The target was YceD, a large ribosomal RNA subunit accumulation protein from Gammaproteobacteria: MQDQLQNQFLVKELAVSGQVFEINSKINKFKELANIVEADLAALDSDELPAMWSESEITGVLKFDLAGTENCFPIMTGNITANIDAVCQRCLEIMKIKIQIEPKLALLELGETIDGYDEFEVWELPELKFRLNEIIEELLIMALPLSTMHNNRSDCKAFTSYKNNKVNKEFTKPFATLRAEMLKNK

The starting design was a 64-residue minibinder with three helices: QDIFEIINDLTDDFRSKKTVSKSDYENLKELIKSSGFSDEIKERLLEKLEADFERYARRFKVVN

Here is the predicted structure of the unmutated complex.
Amino acid sequence: MQDQLQNQFLVKELAVSGQVFEINSKINKFKELANIVEADLAALDSDELPAMWSESEITGVLKFDLAGTENCFPIMTGNITANIDAVCQRCLEIMKIKIQIEPKLALLELGETIDGYDEFEVWELPELKFRLNEIIEELLIMALPLSTMHNNRSDCKAFTSYKNNKVNKEFTKPFATLRAEMLKNK
Amino acid sequence: QDIFEIINDLTDDFRSKKTVSKSDYENLKELIKSSGFSDEIKERLLEKLEADFERYARRFKVVN
């Protein structure tokens, strides 16, 4: 049957029932996420583009429950995994990024707060009804790195001819100094 | 450590704090502009960084 993730739910009903959702979806079911991925892949020539990038699976398990003792509040916990095609910004080759997130959310109405439950991240719901796919999509988008690149330099192809032939790259500030300067402006 | 690693470290900091620092973003742009990269590479990095920053700024609290 079709995608339960797009149904509207009342968060308190899911929490009281202890509802569990198994997530078996694809990138193309998430419009904003798919648009971001497509834009990132636009740097590739058409013959380099992975034909099935939009069919990559998004999987996981999400459980709703109540937390707290006197003033109970809805929570959502679980895991979400996605493998997403991207372009390495260092070497300009296609790569995969693996997103693994373990949400621990307190699903609260606007203006609500909780005290003494630091393990839960507050997620404000603008309305009493919500669609689960919207939360999943926002979690995935926020998990995307600012700049995609291979974790190990050995996974990158050799220097491009531009880097080797045109520029003696100098990086005059060590990271610790640069990071300290950036943090001072906070 | 190279500039790409600095970008990733900054990303990790934004996600862990659920905030996006405008001053850190501007400092990173200046770092890219002052680097030894070609103008083509600088332009590409700045365009991508700007798009990604806008995505984060819509979702996290923006601080100076």

The site centered on a hydrophobic stretch of YceD from Ile141 to Leu146, bordered by the acidic Glu32, Asp40, Glu121 and Glu138. The binder's first and third helices met this stretch, while its N-terminal end reached the target's Arg90, Met149 and Phe175. Every structure and outcome here was computed, not measured. Each round modified the parent sequence, meaning the best design so far.

Round 1 replaced Ile7 with Asn and weakened the predicted association with YceD. In the binder's first helix, Ile7 had rested against target Ser147, but the variant could not be placed reliably. A polar amide may suit this spot poorly. Ile7 stayed.

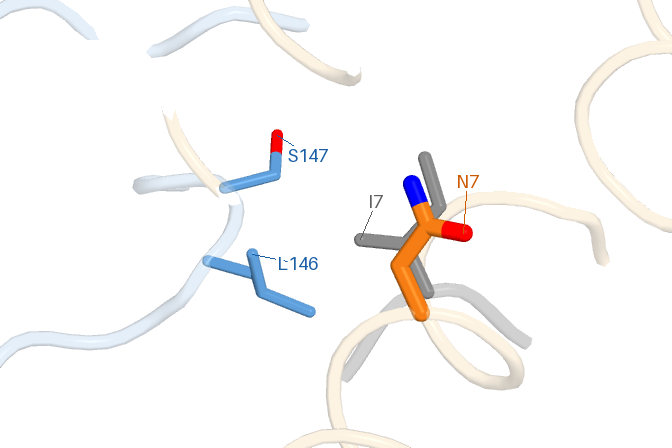
Ile7 to Asn, overlaid on the parent's pose, with the old side chain gray, the new one orange and target Leu146 and Ser147 blue. The close-ups each come from a single predicted structure, whose polar contacts are dashed; the text counts only contacts that most of the models share.

Round 2's variant, Asp52 to Gly, was a stronger predicted binder and became the parent sequence. The third-helix aspartate had pressed against target Leu146, which glycine only grazed. The binder shifted, bringing its Leu49 onto that leucine. Removing a charge from a greasy surface plausibly helped.

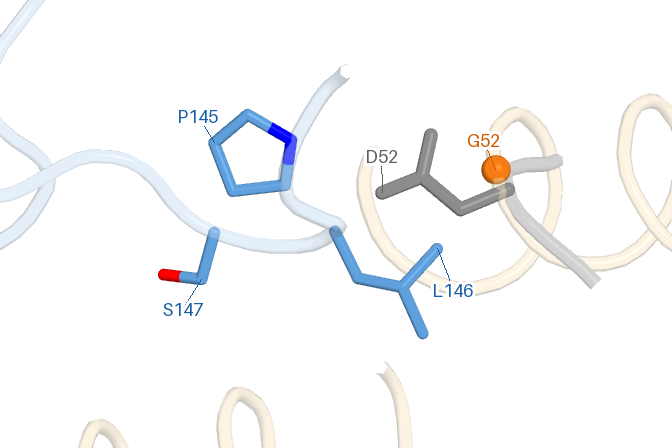
Asp52 to Gly beside target Pro145, Leu146 and Ser147.

In round 3, modelling suggested that Ile41 to Gln with Tyr56 to Leu enhanced recognition, and both third-helix replacements were kept. Position 41 had no lasting contact either way. Leu56 still lay against target Met142 but gave up tyrosine's backbone hydrogen bonds and Leu146 contact. As the binder moved, its Asn8 and Arg15 bonded to the target backbone at Ser147 and Met142, respectively, perhaps compensating.

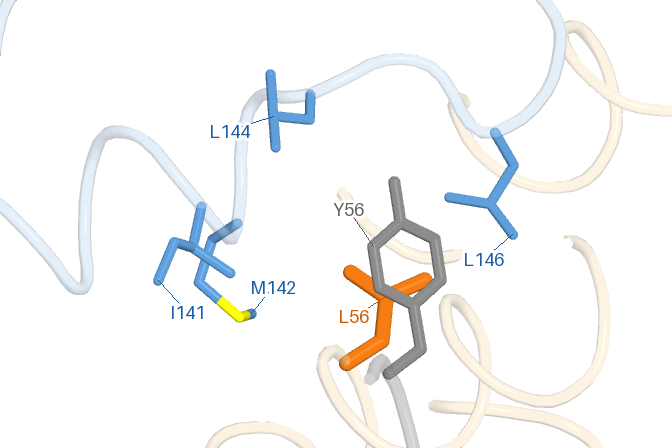
Tyr56 to Leu among target Ile141, Met142, Leu144 and Leu146.

Applied in round 4, Asp24 to Pro with Arg59 to Tyr was predicted to disfavor binding and was dropped. Proline, which can strain helices, loosened the second helix's contact with target Met182. Tyr59 retained arginine's packing against target Glu138 and Met142 but lost Trp123. Either replacement could have been responsible.

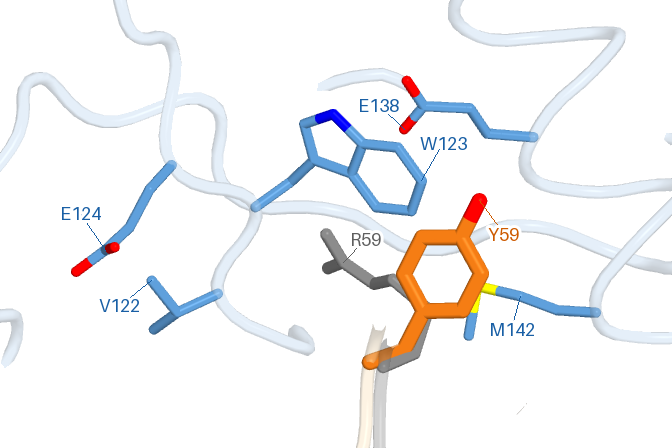
Arg59 to Tyr near target Trp123, Glu138 and Met142.

Round 5 paired Asp9 to Asn with Lys18 to Arg and weakened the modelled association. Position 9 had no stable partner before or after, while Arg18, in a loop, added a salt bridge to target Glu121. However, the binder shifted and its Glu5 lost a bridge to target Arg90, among other losses that may have outweighed the gain. Neither replacement was kept.

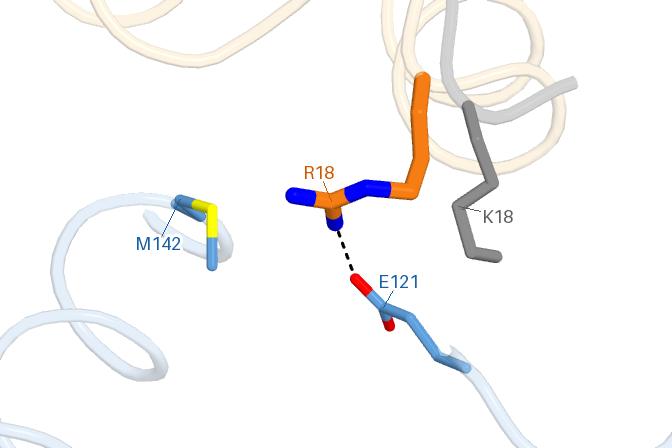
Lys18 to Arg beside target Glu121 and Met142.

Round 6's variant, Phe4 to Tyr with Leu56 to Met, was a weaker predicted binder and was set aside. Tyr4 gained a hydrogen bond to the backbone of target Gln89 but lost phenylalanine's contacts with target Ser147 and Tyr162. Met56, like leucine, touched target Met142. The added hydroxyl may have disturbed the ring's fit, though it was not tested alone.

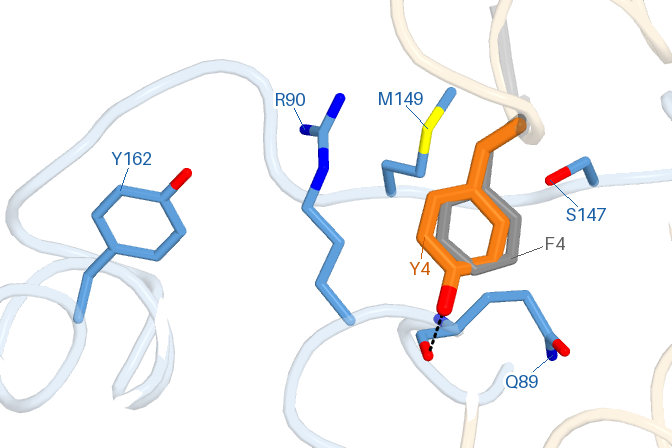
Phe4 to Tyr among target Gln89, Arg90, Ser147, Met149 and Tyr162.

In round 7, the model suggested that Asp2 to Trp severely hindered recognition. In the binder's N-terminal loop, aspartate had formed a salt bridge with target Arg90 and a hydrogen bond with target Tyr162. Tryptophan made neither, merely brushing target Leu178 as the binder moved. The small acid probably anchored this end, and it stayed.

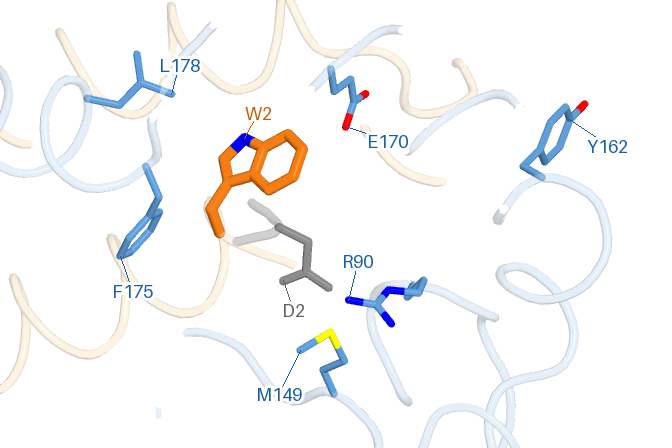
Asp2 to Trp with target Arg90, Tyr162 and Leu178.

Applied in round 8, Leu10 to Val with Phe60 to Tyr favored predicted binding, and both entered the parent sequence. The shorter valine eased away from target Phe175, while Tyr60, just past the third helix, preserved the ring's contact with target Met142. These contacts did not explain the gain.

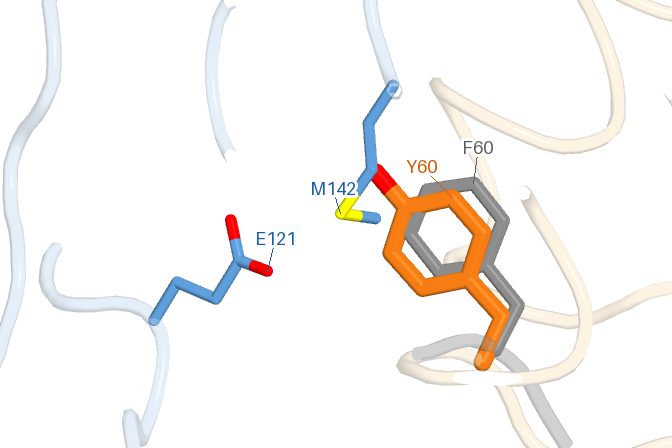
Phe60 to Tyr beside target Glu121 and Met142.

Round 9 combined Ser34 to Trp with Arg44 to Lys and left the predicted association essentially unchanged. Trp34 skimmed target Phe171 where serine had no steady partner, and Lys44 lost arginine's faint contacts with target Ala43 and Leu92. Such marginal contacts probably mattered little, and the parent sequence stood.

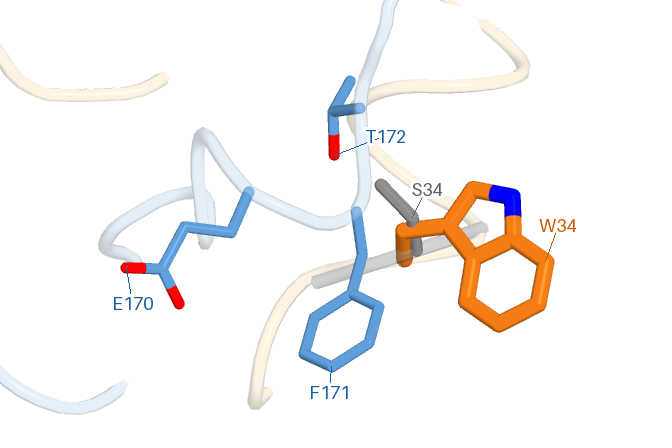
Ser34 to Trp near target Glu170, Phe171 and Thr172.

Round 10's variant, Asn27 to Asp, was predicted to be a roughly equivalent binder and was not adopted. This second-helix position traded a glancing contact with target Met182 for a closer one with Phe175. An aromatic ring offers a carboxylate little, which may explain the tie.

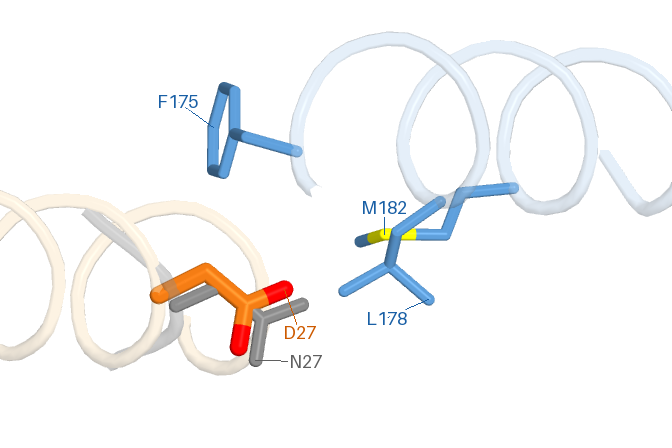
Asn27 to Asp near target Phe175, Leu178 and Met182.

In round 11, modelling suggested that Gln1 to Ser hardly affected recognition. Serine largely surrendered glutamine's contact with target Phe175, while binder Asp9 gained a salt bridge to target Arg179. Gains and losses may have cancelled, and Gln1 stayed.

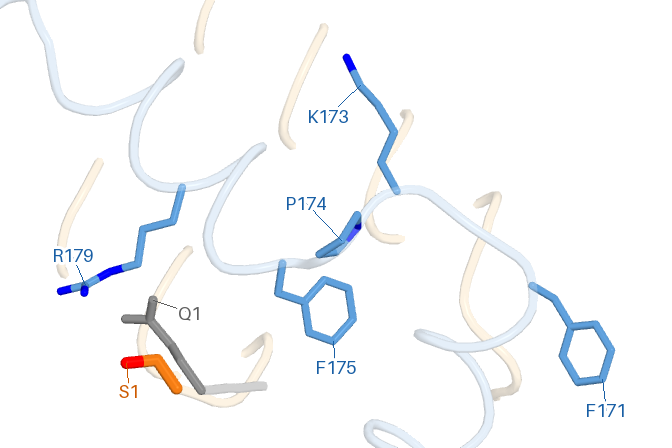
Gln1 to Ser near target Phe175 and Arg179.

Applied in round 12, Asp13 to Lys with Phe37 to Leu was about neutral for predicted binding, and neither was kept. Lys13 reached target Leu178 and Met182, which aspartate had not engaged, but Leu37 lost the loop's contact with target Val167. One patch of packing seemed to substitute for another.

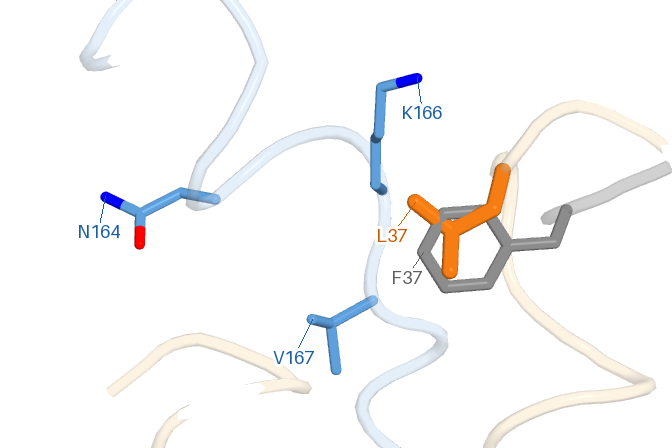
Phe37 to Leu beside target Asn164, Lys166 and Val167.

Round 13 paired Gly36 to Leu with Gly52 to Trp and did not appreciably alter the modelled association. Leu36 newly grazed target Asn164 and Lys166, and Trp52 settled onto target Leu146 as the binder shifted. Bulk was thus tolerated at 52, suggesting that aspartate's drawback had been polarity rather than size. Both glycines stayed.

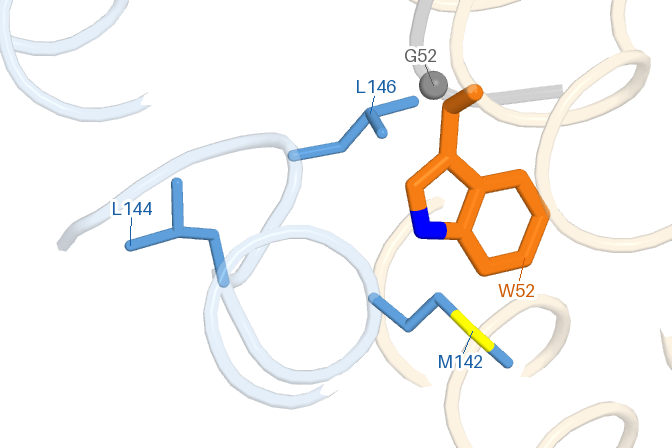
Gly52 to Trp near target Met142, Leu144 and Leu146.

Round 14's variant, Thr11 to Gly, was a stronger predicted binder and became the parent sequence. The first-helix threonine had leaned on target Leu146, which glycine scarcely reached. Meanwhile, binder Phe37 gained contact with target Tyr162, and binder Lys48 with target Ser147 and Thr148. Glycine usually destabilizes helices, but removing a branched, polar side chain may have let other residues fit better.

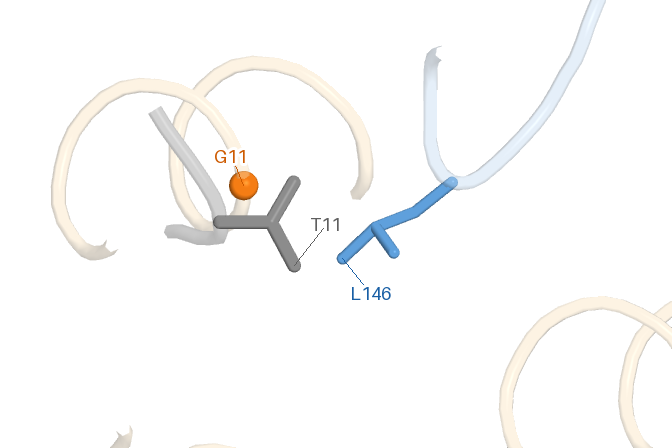
Thr11 to Gly beside target Leu146.

In round 15, the model suggested that Asp24 to Thr with Arg44 to Met left recognition much the same. Where aspartate had brushed target Met182, Thr24 met target Leu178 and hydrogen bonded to Glu181. Met44 kept arginine's contact with target Leu92. The extra contacts brought no evident benefit, and the parent sequence stood.

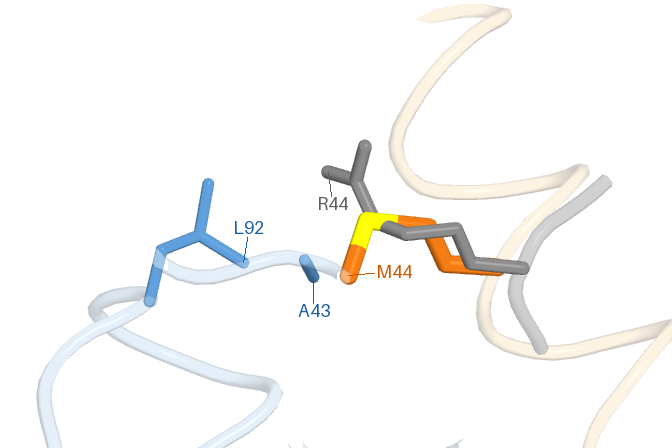
Arg44 to Met near target Ala43 and Leu92.

Applied in round 16, Ile7 to Val with Gly52 to Ser disfavored predicted binding and was dropped. Val7 held target Leu146 but lost Ser147, while Ser52, like glycine, only skimmed Leu146. The binder shifted, losing packing by its Phe37 and Lys48. Reduced packing or a hydroxyl beside the leucine could have contributed.

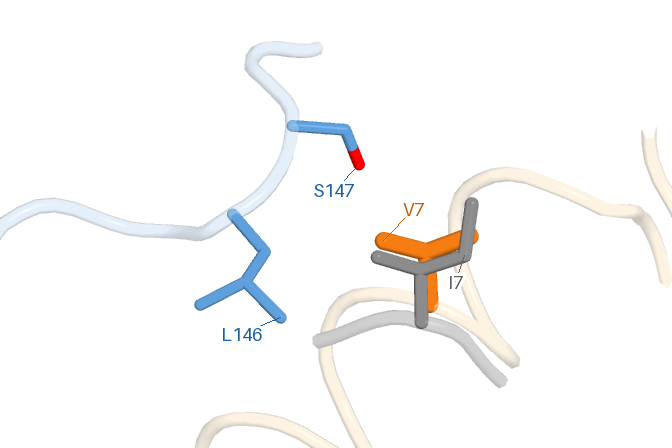
Ile7 to Val beside target Leu146 and Ser147.

Round 17 combined Gln1 to Pro with Leu56 to Val and weakened the computed association. Pro1 lost glutamine's contact with target Phe175, and Val56 barely reached target Met142, where leucine had sat snugly. Valine may have been too short, though its effect could not be separated from proline's. Neither was kept.

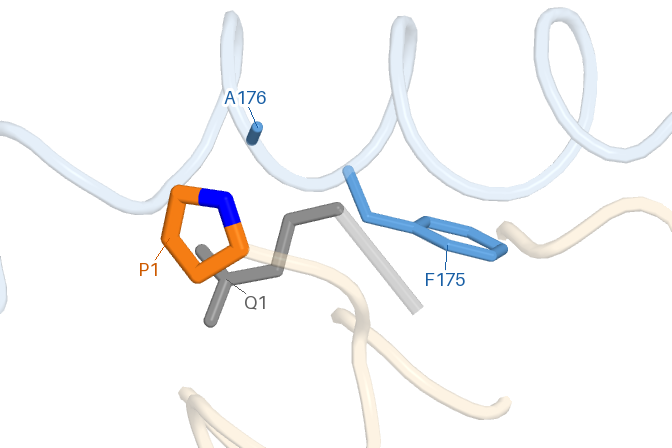
Gln1 to Pro near target Phe175 and Ala176.

Round 18's variant, Ile7 to Ala with Leu45 to Ile, was predicted to bind about as well as the parent sequence and was not adopted. Ala7 had only faint contact with target Leu146 and Ser147, and Ile45 drew back from target Gln89. The shifted binder regained a bridge from its Glu5 to target Arg90, perhaps compensating. Size at position 7 alone therefore seemed unlikely to explain the earlier losses.

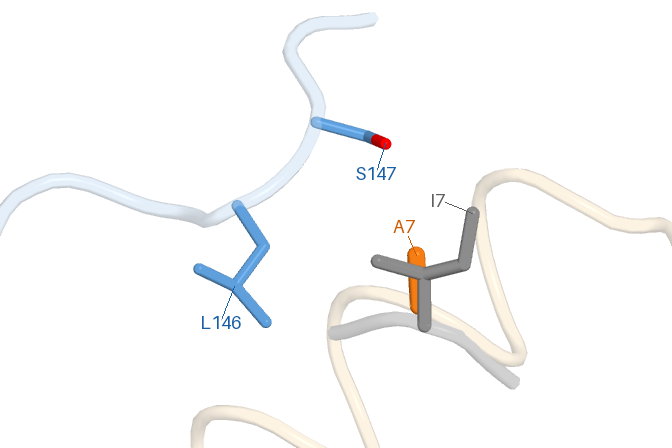
Ile7 to Ala beside target Leu146 and Ser147.

The best design came from round 14 and carried Leu10 to Val, Thr11 to Gly, Ile41 to Gln, Asp52 to Gly, Tyr56 to Leu and Phe60 to Tyr. It had a confidently modelled interface and far better predicted binding than the start.

Its sequence was: QDIFEIINDVGDDFRSKKTVSKSDYENLKELIKSSGFSDEQKERLLEKLEAGFERLARRYKVVN

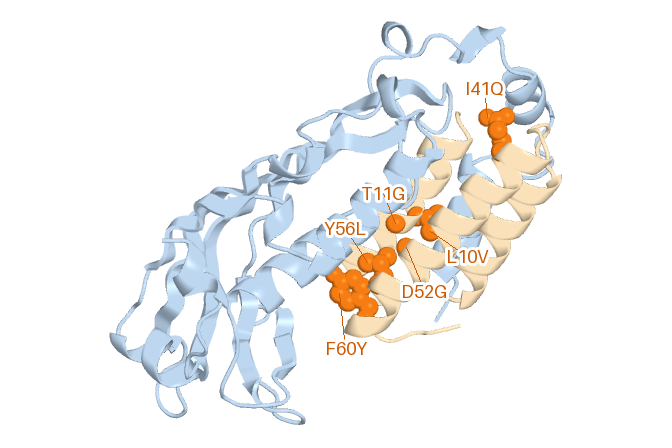
The final complex, with YceD pale blue, the binder pale orange and side chains that differ from the start as orange spheres.

Overall, the predictions favored a binder that surrounded target Leu146 with nonpolar Ile7 and Leu49, with glycine replacing polar side chains at 11 and 52. Binder Leu56, Arg59 and Tyr60 covered target Met142, while binder Asn8 and Arg15 hydrogen bonded to the nearby backbone. At the N-terminal end, the models favored an acid at position 2 facing target Arg90 and phenylalanine at 4 against target Met149. The binder's basic Lys18, Lys48 and Arg58 complemented the acidic border.

The predictions argued most clearly against trading Asp2 for a bulky aromatic or placing asparagine at 7, and more tentatively, from paired replacements, against altering Phe4 or Leu56. New contacts around target Leu178 and Met182 brought no clear predicted gain, whereas both single replacements that helped removed a polar side chain beside target Leu146.